# Fitting a nanobody to the helical face of an ANTAR domain-containing protein

How does a binder cover a greasy patch that is bordered by charges? On our target, an ANTAR domain-containing protein from Nitrospirota, helices display methionine, valine, leucine and isoleucine alongside lysine and glutamate. Burying hydrocarbon generally pays, while taking water from a charge is costly unless a partner replaces it.

The target sequence is: MKHELADEEKRMRKLRMVVDLTQAILLQADLTMREAFDLIKEARETALNLFPGKGDVFDLVYAPRFKRIISERFVIVGGRRDS

The starting nanobody is: QVQLVESGGGPVEAGGSLRLSCAASGRTSSINSLAWFRQAPGKEREFLSVLLVRLNFISIADSVKGRFTMSRDPAKITVYLQMNGLKPEDTAVYYCAALRSRRVFTIPDPEEYDDWGQGTQVTVSS

The predicted pose of the binder on its target:
């Protein structure tokens, strides 16, 4: 019980680090839209490795934030994307 | 297949500065990211910064942002960690690590890195 709580705290710390890095990359890096979505996919896979079966939590809590950053940064004008 | 050698560590007084280097050799074209970690006595390895090679993007951990910066030598596979305003709590062994996996974009976790240097000791006296 107690070492499971400590292990969960460690996994939560790692998840926060993954989310923070993902956000920094999405906000600041010179990415194509494909690369941005691939990054979110990698972040989700990492989160599921830390918390198996919690994909719906990631999709509800973190994915909307990342997708909002993409929509604001990669504004599509005339149907063309920044490449 | 990748060898990493850290250098530039040593004793320094609080408030001082050090510049660490990490020289990569071997199959360096396989490196997707290079990262700095540190480990203080009795603690787990702590992520400090990462260079994502393909994106030419550097991220610095919040805990050292403003004091530490990472850079790369454009002519070779060498990265640096400039450490300013050093404090006694920065005392640790500093490691360079390389990730060769395609999961390079999202992994600040030391367990995911493939190659590690021997480490360089930084000791900050009060």
């Amino acid at each position: 019980m107690k070492h499971e709580l400590a292990d969960e705290e460690k996994r939560m710390r790692k998840l926060r680090m993954v989310v923070d890095l993902t956000q920094a990359i999405l906000l600041q890096a010179d990415l194509t839209m494909r690369e941005a979505f691939d990054l979110i996919k990698e972040a989700r896979e990492t989160a599921l490795n830390l918390f198996p079966g919690k994909g719906d939590v990631f999709d509800l809590v973190y994915a909307p934030r990342f997708k909002r950053i993409i929509s604001e940064r990669f504004v599509i004008v005339g149907g063309r994307r920044d490449s | 297949q990748v060898q990493l050698v850290e250098s530039g560590g040593g004793p320094v007084e609080a408030g001082g500065s050090l510049r660490l280097s990490c020289a990569a050799s071997g199959r360096t074209s396989s490196i997707n990211s290079l990262a700095w970690f540190r480990q203080a006595p009795g603690k787990e390895r702590e992520f400090l910064s990462v260079l994502l090679v393909r994106l030419n993007f550097i991220s610095i951990a919040d805990s050292v942002k403003g004091r530490f910066t990472m850079s790369r030598d454009p002519a070779k596979i060498t990265v640096y960690l400039q450490m300013n305003g050093l404090k006694p709590e920065d005392t640790a062994v500093y490691y360079c690590a390389a990730l060769r996996s395609r999961r390079v974009f999202t992994i600040p976790d030391p367990e995911e890195y493939d190659d590690w240097g021997q480490g360089t000791q930084v000791t900050v006296s009060s």

All structures and binding outcomes here come from computation, and none has been measured. Residues are numbered sequentially along each chain, with no antibody scheme.

At the start, the binder's CDR2 loop lies against the target from Ala24 to Leu31, while CDR3 reaches target residues including Lys14, Met17, Leu39 and Glu42. Each variant makes one substitution in the best design so far and is compared with it.

## 1. E111Q

E111Q, in CDR3, leaves predicted binding about the same. The binder's Glu111 has no steady partner, whereas glutamine forms a hydrogen bond with target Lys14. An exposed hydrogen bond may do little more than replace one with water. Glu111 stays.

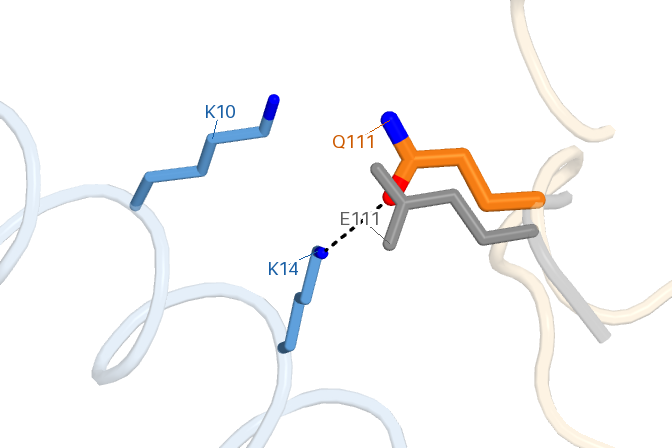
E111Q near target Lys10 and Lys14, with the old side chain gray, the new one orange and target residues blue. The close-ups each come from a single predicted structure, whose polar contacts are dashed; the text counts only contacts that most of the models share.

## 2. L55F

The calculation favors L55F, in CDR2. Leucine rests against target Leu31, and phenylalanine keeps that contact while reaching target Glu35. Elsewhere, binder Phe105 gains target Thr46 and binder Ile107 gains target Leu21, while framework contacts with target Lys10 and Met17 disappear. The broader ring plausibly covers this edge of the site better, though the other adjustments may contribute. This variant becomes the best design so far.

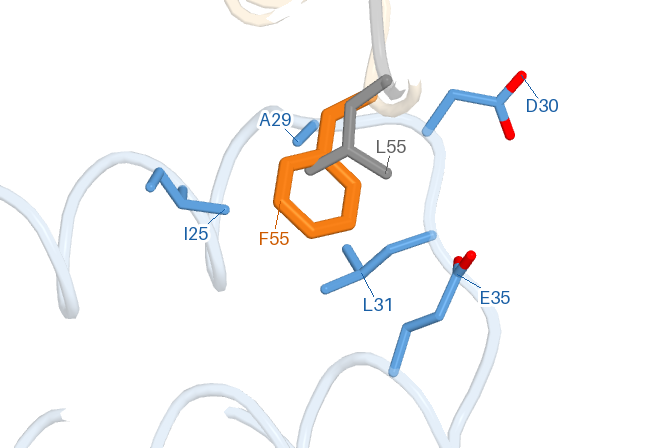
L55F beside target Ile25, Leu31 and Glu35.

## 3. D109Q

With D109Q, in CDR3, the nanobody is less likely to bind, by the model. The binder's Asp109 forms a salt bridge with target Lys14, which neutral glutamine only grazes, and binder Ile107 also loses target Leu21. The missing charge pair is the likely cost, and Asp109 is retained.

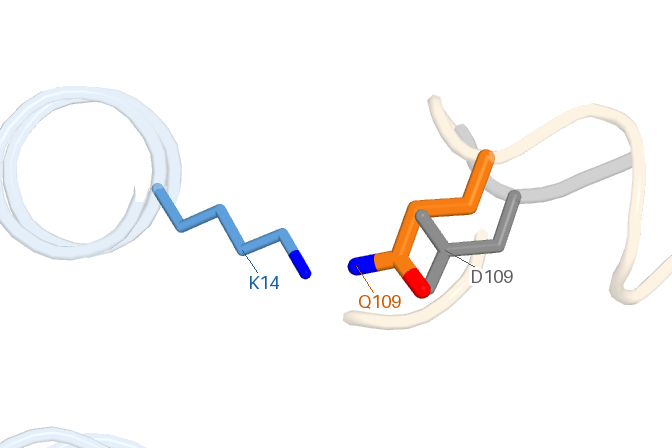
D109Q next to target Lys14.

## 4. I107Y

I107Y makes no appreciable difference to the calculation. In CDR3, isoleucine touches target Leu21, and tyrosine adds target Met17. Meanwhile CDR2 trades contacts, with binder Phe55 taking over target Ile25 from binder Leu52. Gains and losses may cancel, and the substitution is not carried forward.

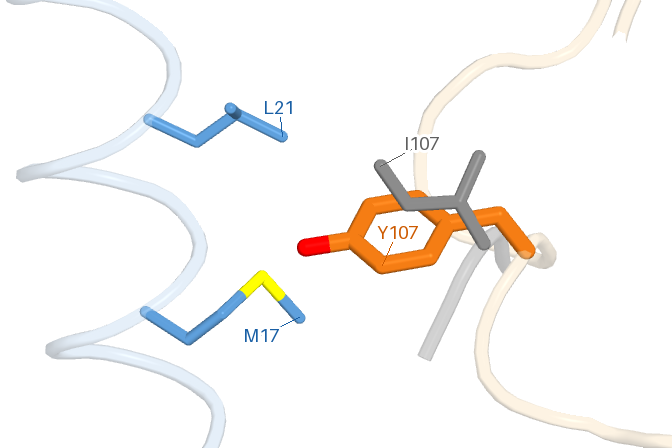
I107Y with target Met17 and Leu21.

## 5. R54Y

R54Y, in CDR2, is strongly disfavored by the calculation. Arginine has no persistent target contact, while tyrosine leans on target Glu35, so the contacts alone do not explain the result. Perhaps a positive charge helps at a distance near this acidic surface. The binder keeps Arg54.

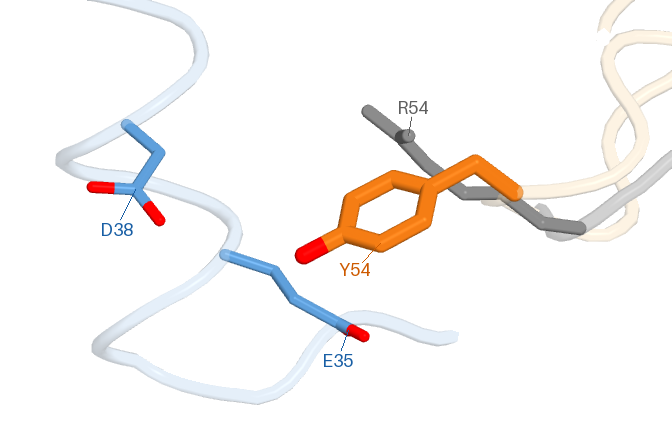
R54Y near target Glu35 and Asp38.

## 6. D109F

By the model, D109F makes binding less likely. The salt bridge gives way to a ring lying against target Lys14, Val18 and Thr46, and the nanobody shifts position. Salt bridges form elsewhere, but binder Phe105 loses target Val18 and Thr46. The new ring seems to compete for surface already covered, while sacrificing the charge pair. Aspartate stays.

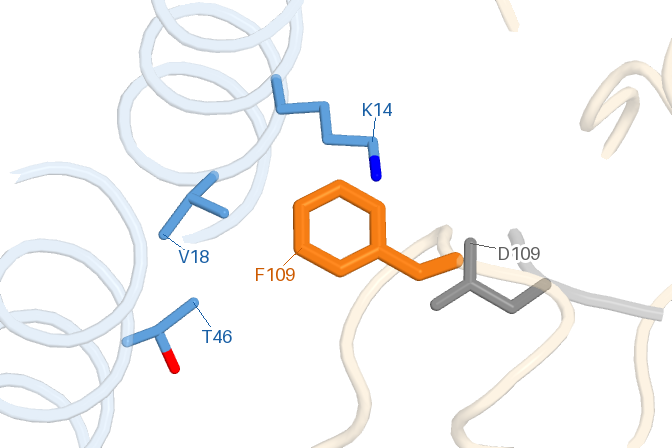
D109F among target Lys14, Val18 and Thr46.

## 7. F105L

F105L, in CDR3, leaves the design far less likely to bind, by the model. The binder's Phe105 nestles among target Val18, Leu21, Leu39, Glu42, Ala43 and Thr46, with a backbone hydrogen bond to Glu42. Leucine preserves all of this except the Thr46 contact. So small a loss hardly explains the penalty, which suggests that the flat ring's fit matters. Phenylalanine is kept.

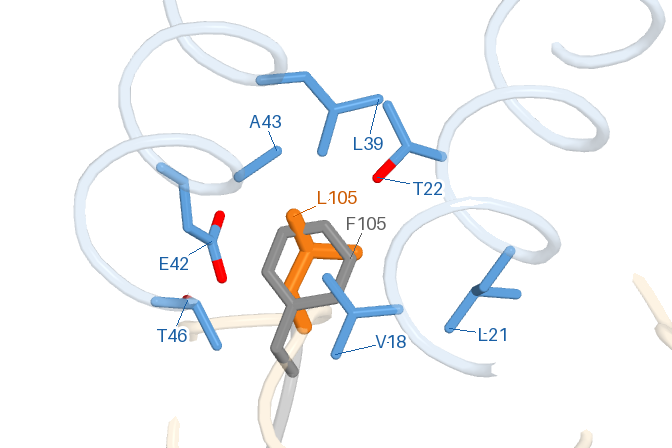
F105L surrounded by target Val18, Leu21, Leu39, Glu42, Ala43 and Thr46.

## 8. F57L

The calculation disfavors F57L, in CDR2. Phenylalanine spans target Ala24, Ile25, Gln28 and Ala29, whereas leucine misses the alanines. The backbone hydrogen bond from binder Phe105 to target Glu42 also goes. Alanines leave a shallow surface that a broad ring probably covers better, and the binder retains Phe57.

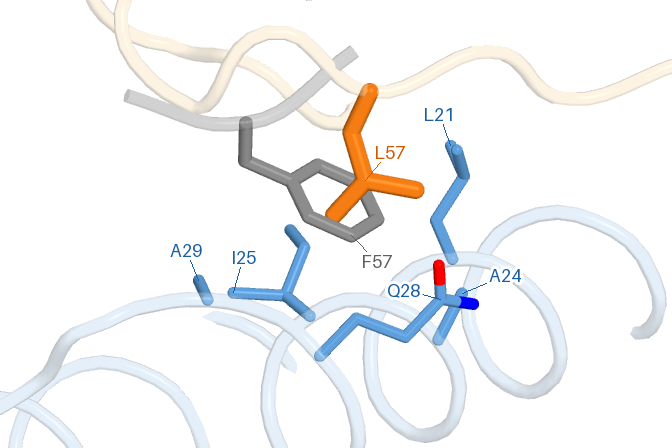
F57L against target Ala24, Ile25, Gln28 and Ala29.

## 9. D109I

D109I is disfavored by the calculation and set aside. Isoleucine merely brushes target Lys14, where aspartate makes a salt bridge. Polar, aromatic and aliphatic replacements all fall short here, which points to the negative charge as the useful feature.

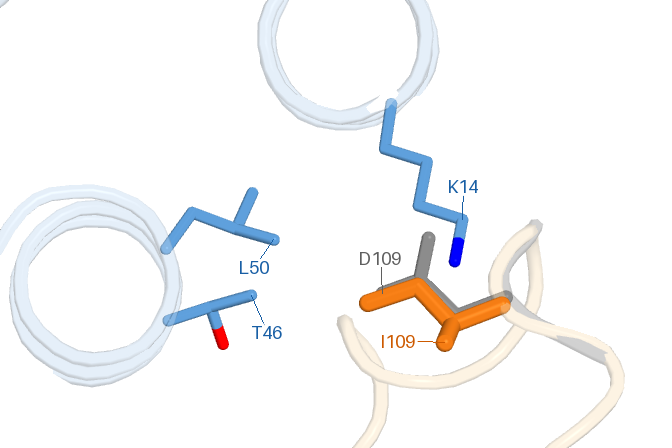
D109I near target Lys14, Thr46 and Leu50, with the old binder laid onto the new pose.

## 10. F55V

The model makes F55V much less likely to bind. Phenylalanine reaches target Leu31 and Glu35, but valine only skims target Ala29 and Asp30. The nanobody shifts, and its Val104 loses target Leu39. The order of phenylalanine, then leucine, then valine suggests that this position needs reach. Phe55 remains in the binder.

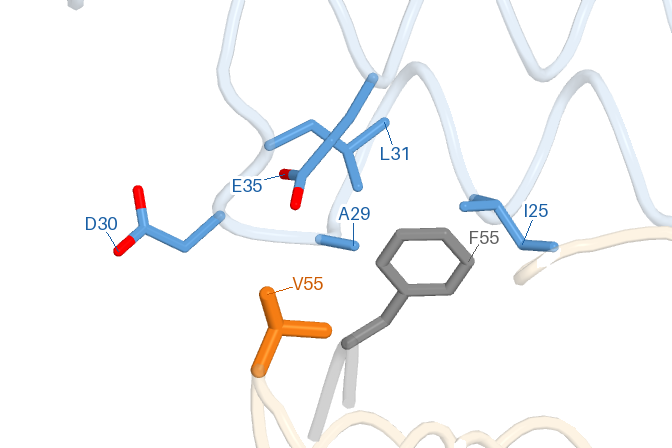
F55V beside target Ala29, Asp30, Leu31 and Glu35.

## 11. L52V

L52V, in CDR2, is heavily disfavored by the calculation. Leucine sits against target Ile25, while valine, a carbon shorter, finds no lasting contact. Binder Phe55 picks up target Ile25, but apparently cannot make up for the space left unfilled. Leucine stays.

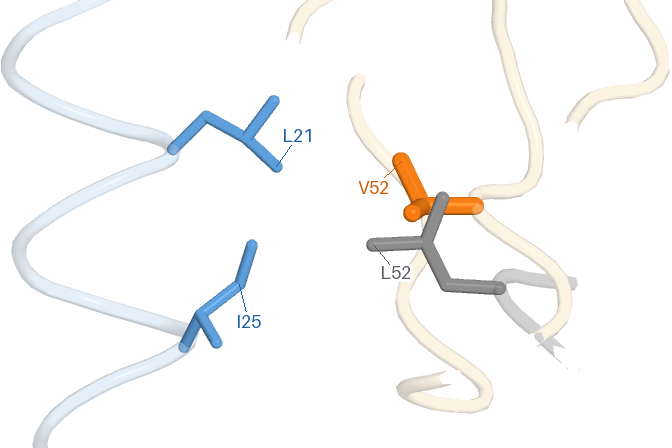
L52V near target Leu21 and Ile25.

## 12. F105I

With F105I, binding is less likely, by the model. Isoleucine touches target Lys14, Val18 and Thr46, giving up the ring's contacts with target Leu21, Leu39, Glu42 and Ala43, as well as the backbone hydrogen bond. It appears to sit toward one end of the pocket, and the variant is dropped.

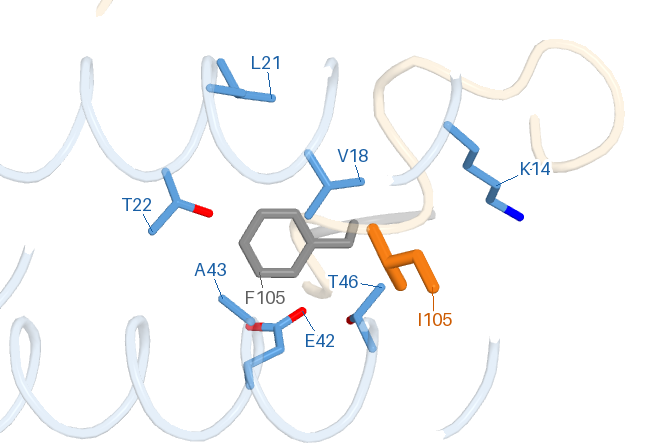
F105I with target Lys14, Val18, Leu21, Glu42 and Thr46.

## 13. P108Y

P108Y, in CDR3, is favored by the calculation. In the best design so far, proline contacts target Met17, and tyrosine extends to target Leu21, which binder Ile107 releases. Binder Phe55 also exchanges target Glu35 for Ile25. An aromatic ring probably buries more of this nonpolar helix face, although removing proline's backbone constraint may also help. The substitution is carried forward alongside L55F.

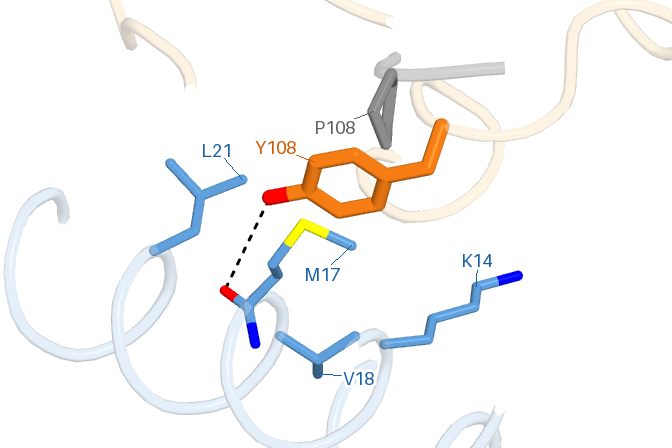
P108Y facing target Lys14, Met17, Val18 and Leu21.

## 14. L52Y

The calculation is essentially indifferent to L52Y. Tyrosine meets target Leu21 in place of Ile25. Binder Phe55 gains a backbone hydrogen bond with target Asp30 and contact with target Glu35, while binder Asp109 loses its salt bridge. This looks like an even trade, and unlike valine, tyrosine still reaches the target. Leu52 is retained in the binder.

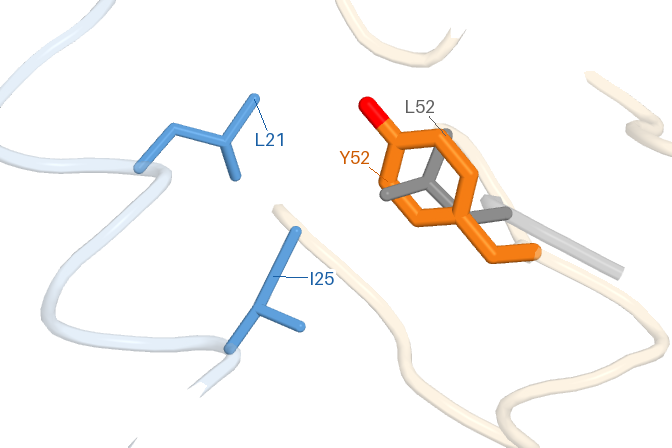
L52Y alongside target Leu21 and Ile25.

## 15. F105G

F105G lowers the modelled likelihood of binding. Glycine vacates the ring's pocket, loses the backbone hydrogen bond and has only glancing contact with target Lys14, Val18 and Thr46. Binder Arg103 loses its salt bridge to target Glu45, but binder Arg54 pairs with target Glu42, and binder Leu52 and Ile107 reach target Leu21. That rearrangement may soften the loss, since the penalties here do not simply follow side-chain size. Phenylalanine stays.

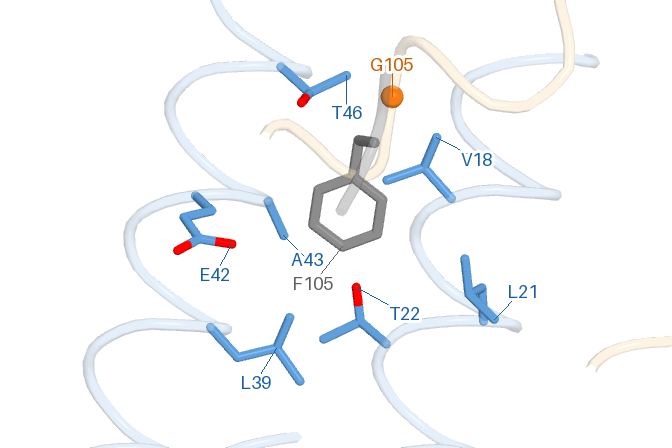
F105G amid target Val18, Leu21, Leu39, Glu42 and Thr46.

## 16. Y108W

Y108W makes the nanobody more likely to bind, by the model. Tryptophan keeps tyrosine's contacts with target Met17 and Leu21 and adds target Lys14 and Val18. The progression from proline through tyrosine to tryptophan suggests that this stretch of helix rewards a wide aromatic surface. The substitution is kept.

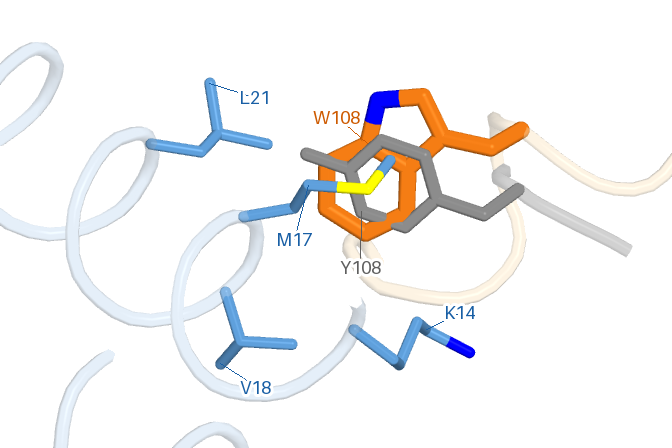
Y108W against target Lys14, Met17, Val18 and Leu21.

## What this target asks of a binder

The best design overall carries L55F and P108W, the latter reached by way of tyrosine. The calculation favors it strongly over the starting nanobody and predicts its interface with confidence.

Its sequence is: QVQLVESGGGPVEAGGSLRLSCAASGRTSSINSLAWFRQAPGKEREFLSVLLVRFNFISIADSVKGRFTMSRDPAKITVYLQMNGLKPEDTAVYYCAALRSRRVFTIWDPEEYDDWGQGTQVTVSS

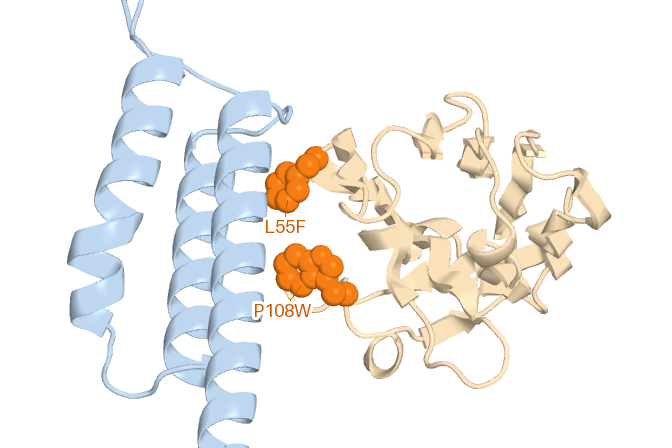
The final complex, with the target pale blue, the binder pale orange and the side chains from L55F and P108W as orange spheres.

The predictions favor broad aromatic side chains over the target's nonpolar surface. In the binder's CDR3, that means Phe105 in the pocket between target Val18, Leu21, Leu39 and Ala43, and Trp108 across target Met17 and its neighbors. The backbones of binder Val104 and Phe105 add hydrogen bonds to target Glu42. In CDR2, Phe55 and Phe57 cover the target from Ala24 to Leu31, supported by a side chain at binder position 52 long enough to reach the helix.

At the edges, the predictions favor keeping complementary charges: binder Asp109 opposite target Lys14 and, for less certain reasons, binder Arg54 near the target's acidic residues. They disfavor shortening the hydrophobic side chains at binder positions 52, 55 and 57, removing the ring at 105, or trading those charges for extra contact. Added bulk is favored at binder positions 55 and 108, where it extends an existing nonpolar contact, but brings no predicted gain at 52 or 107, where other contacts are given up in exchange.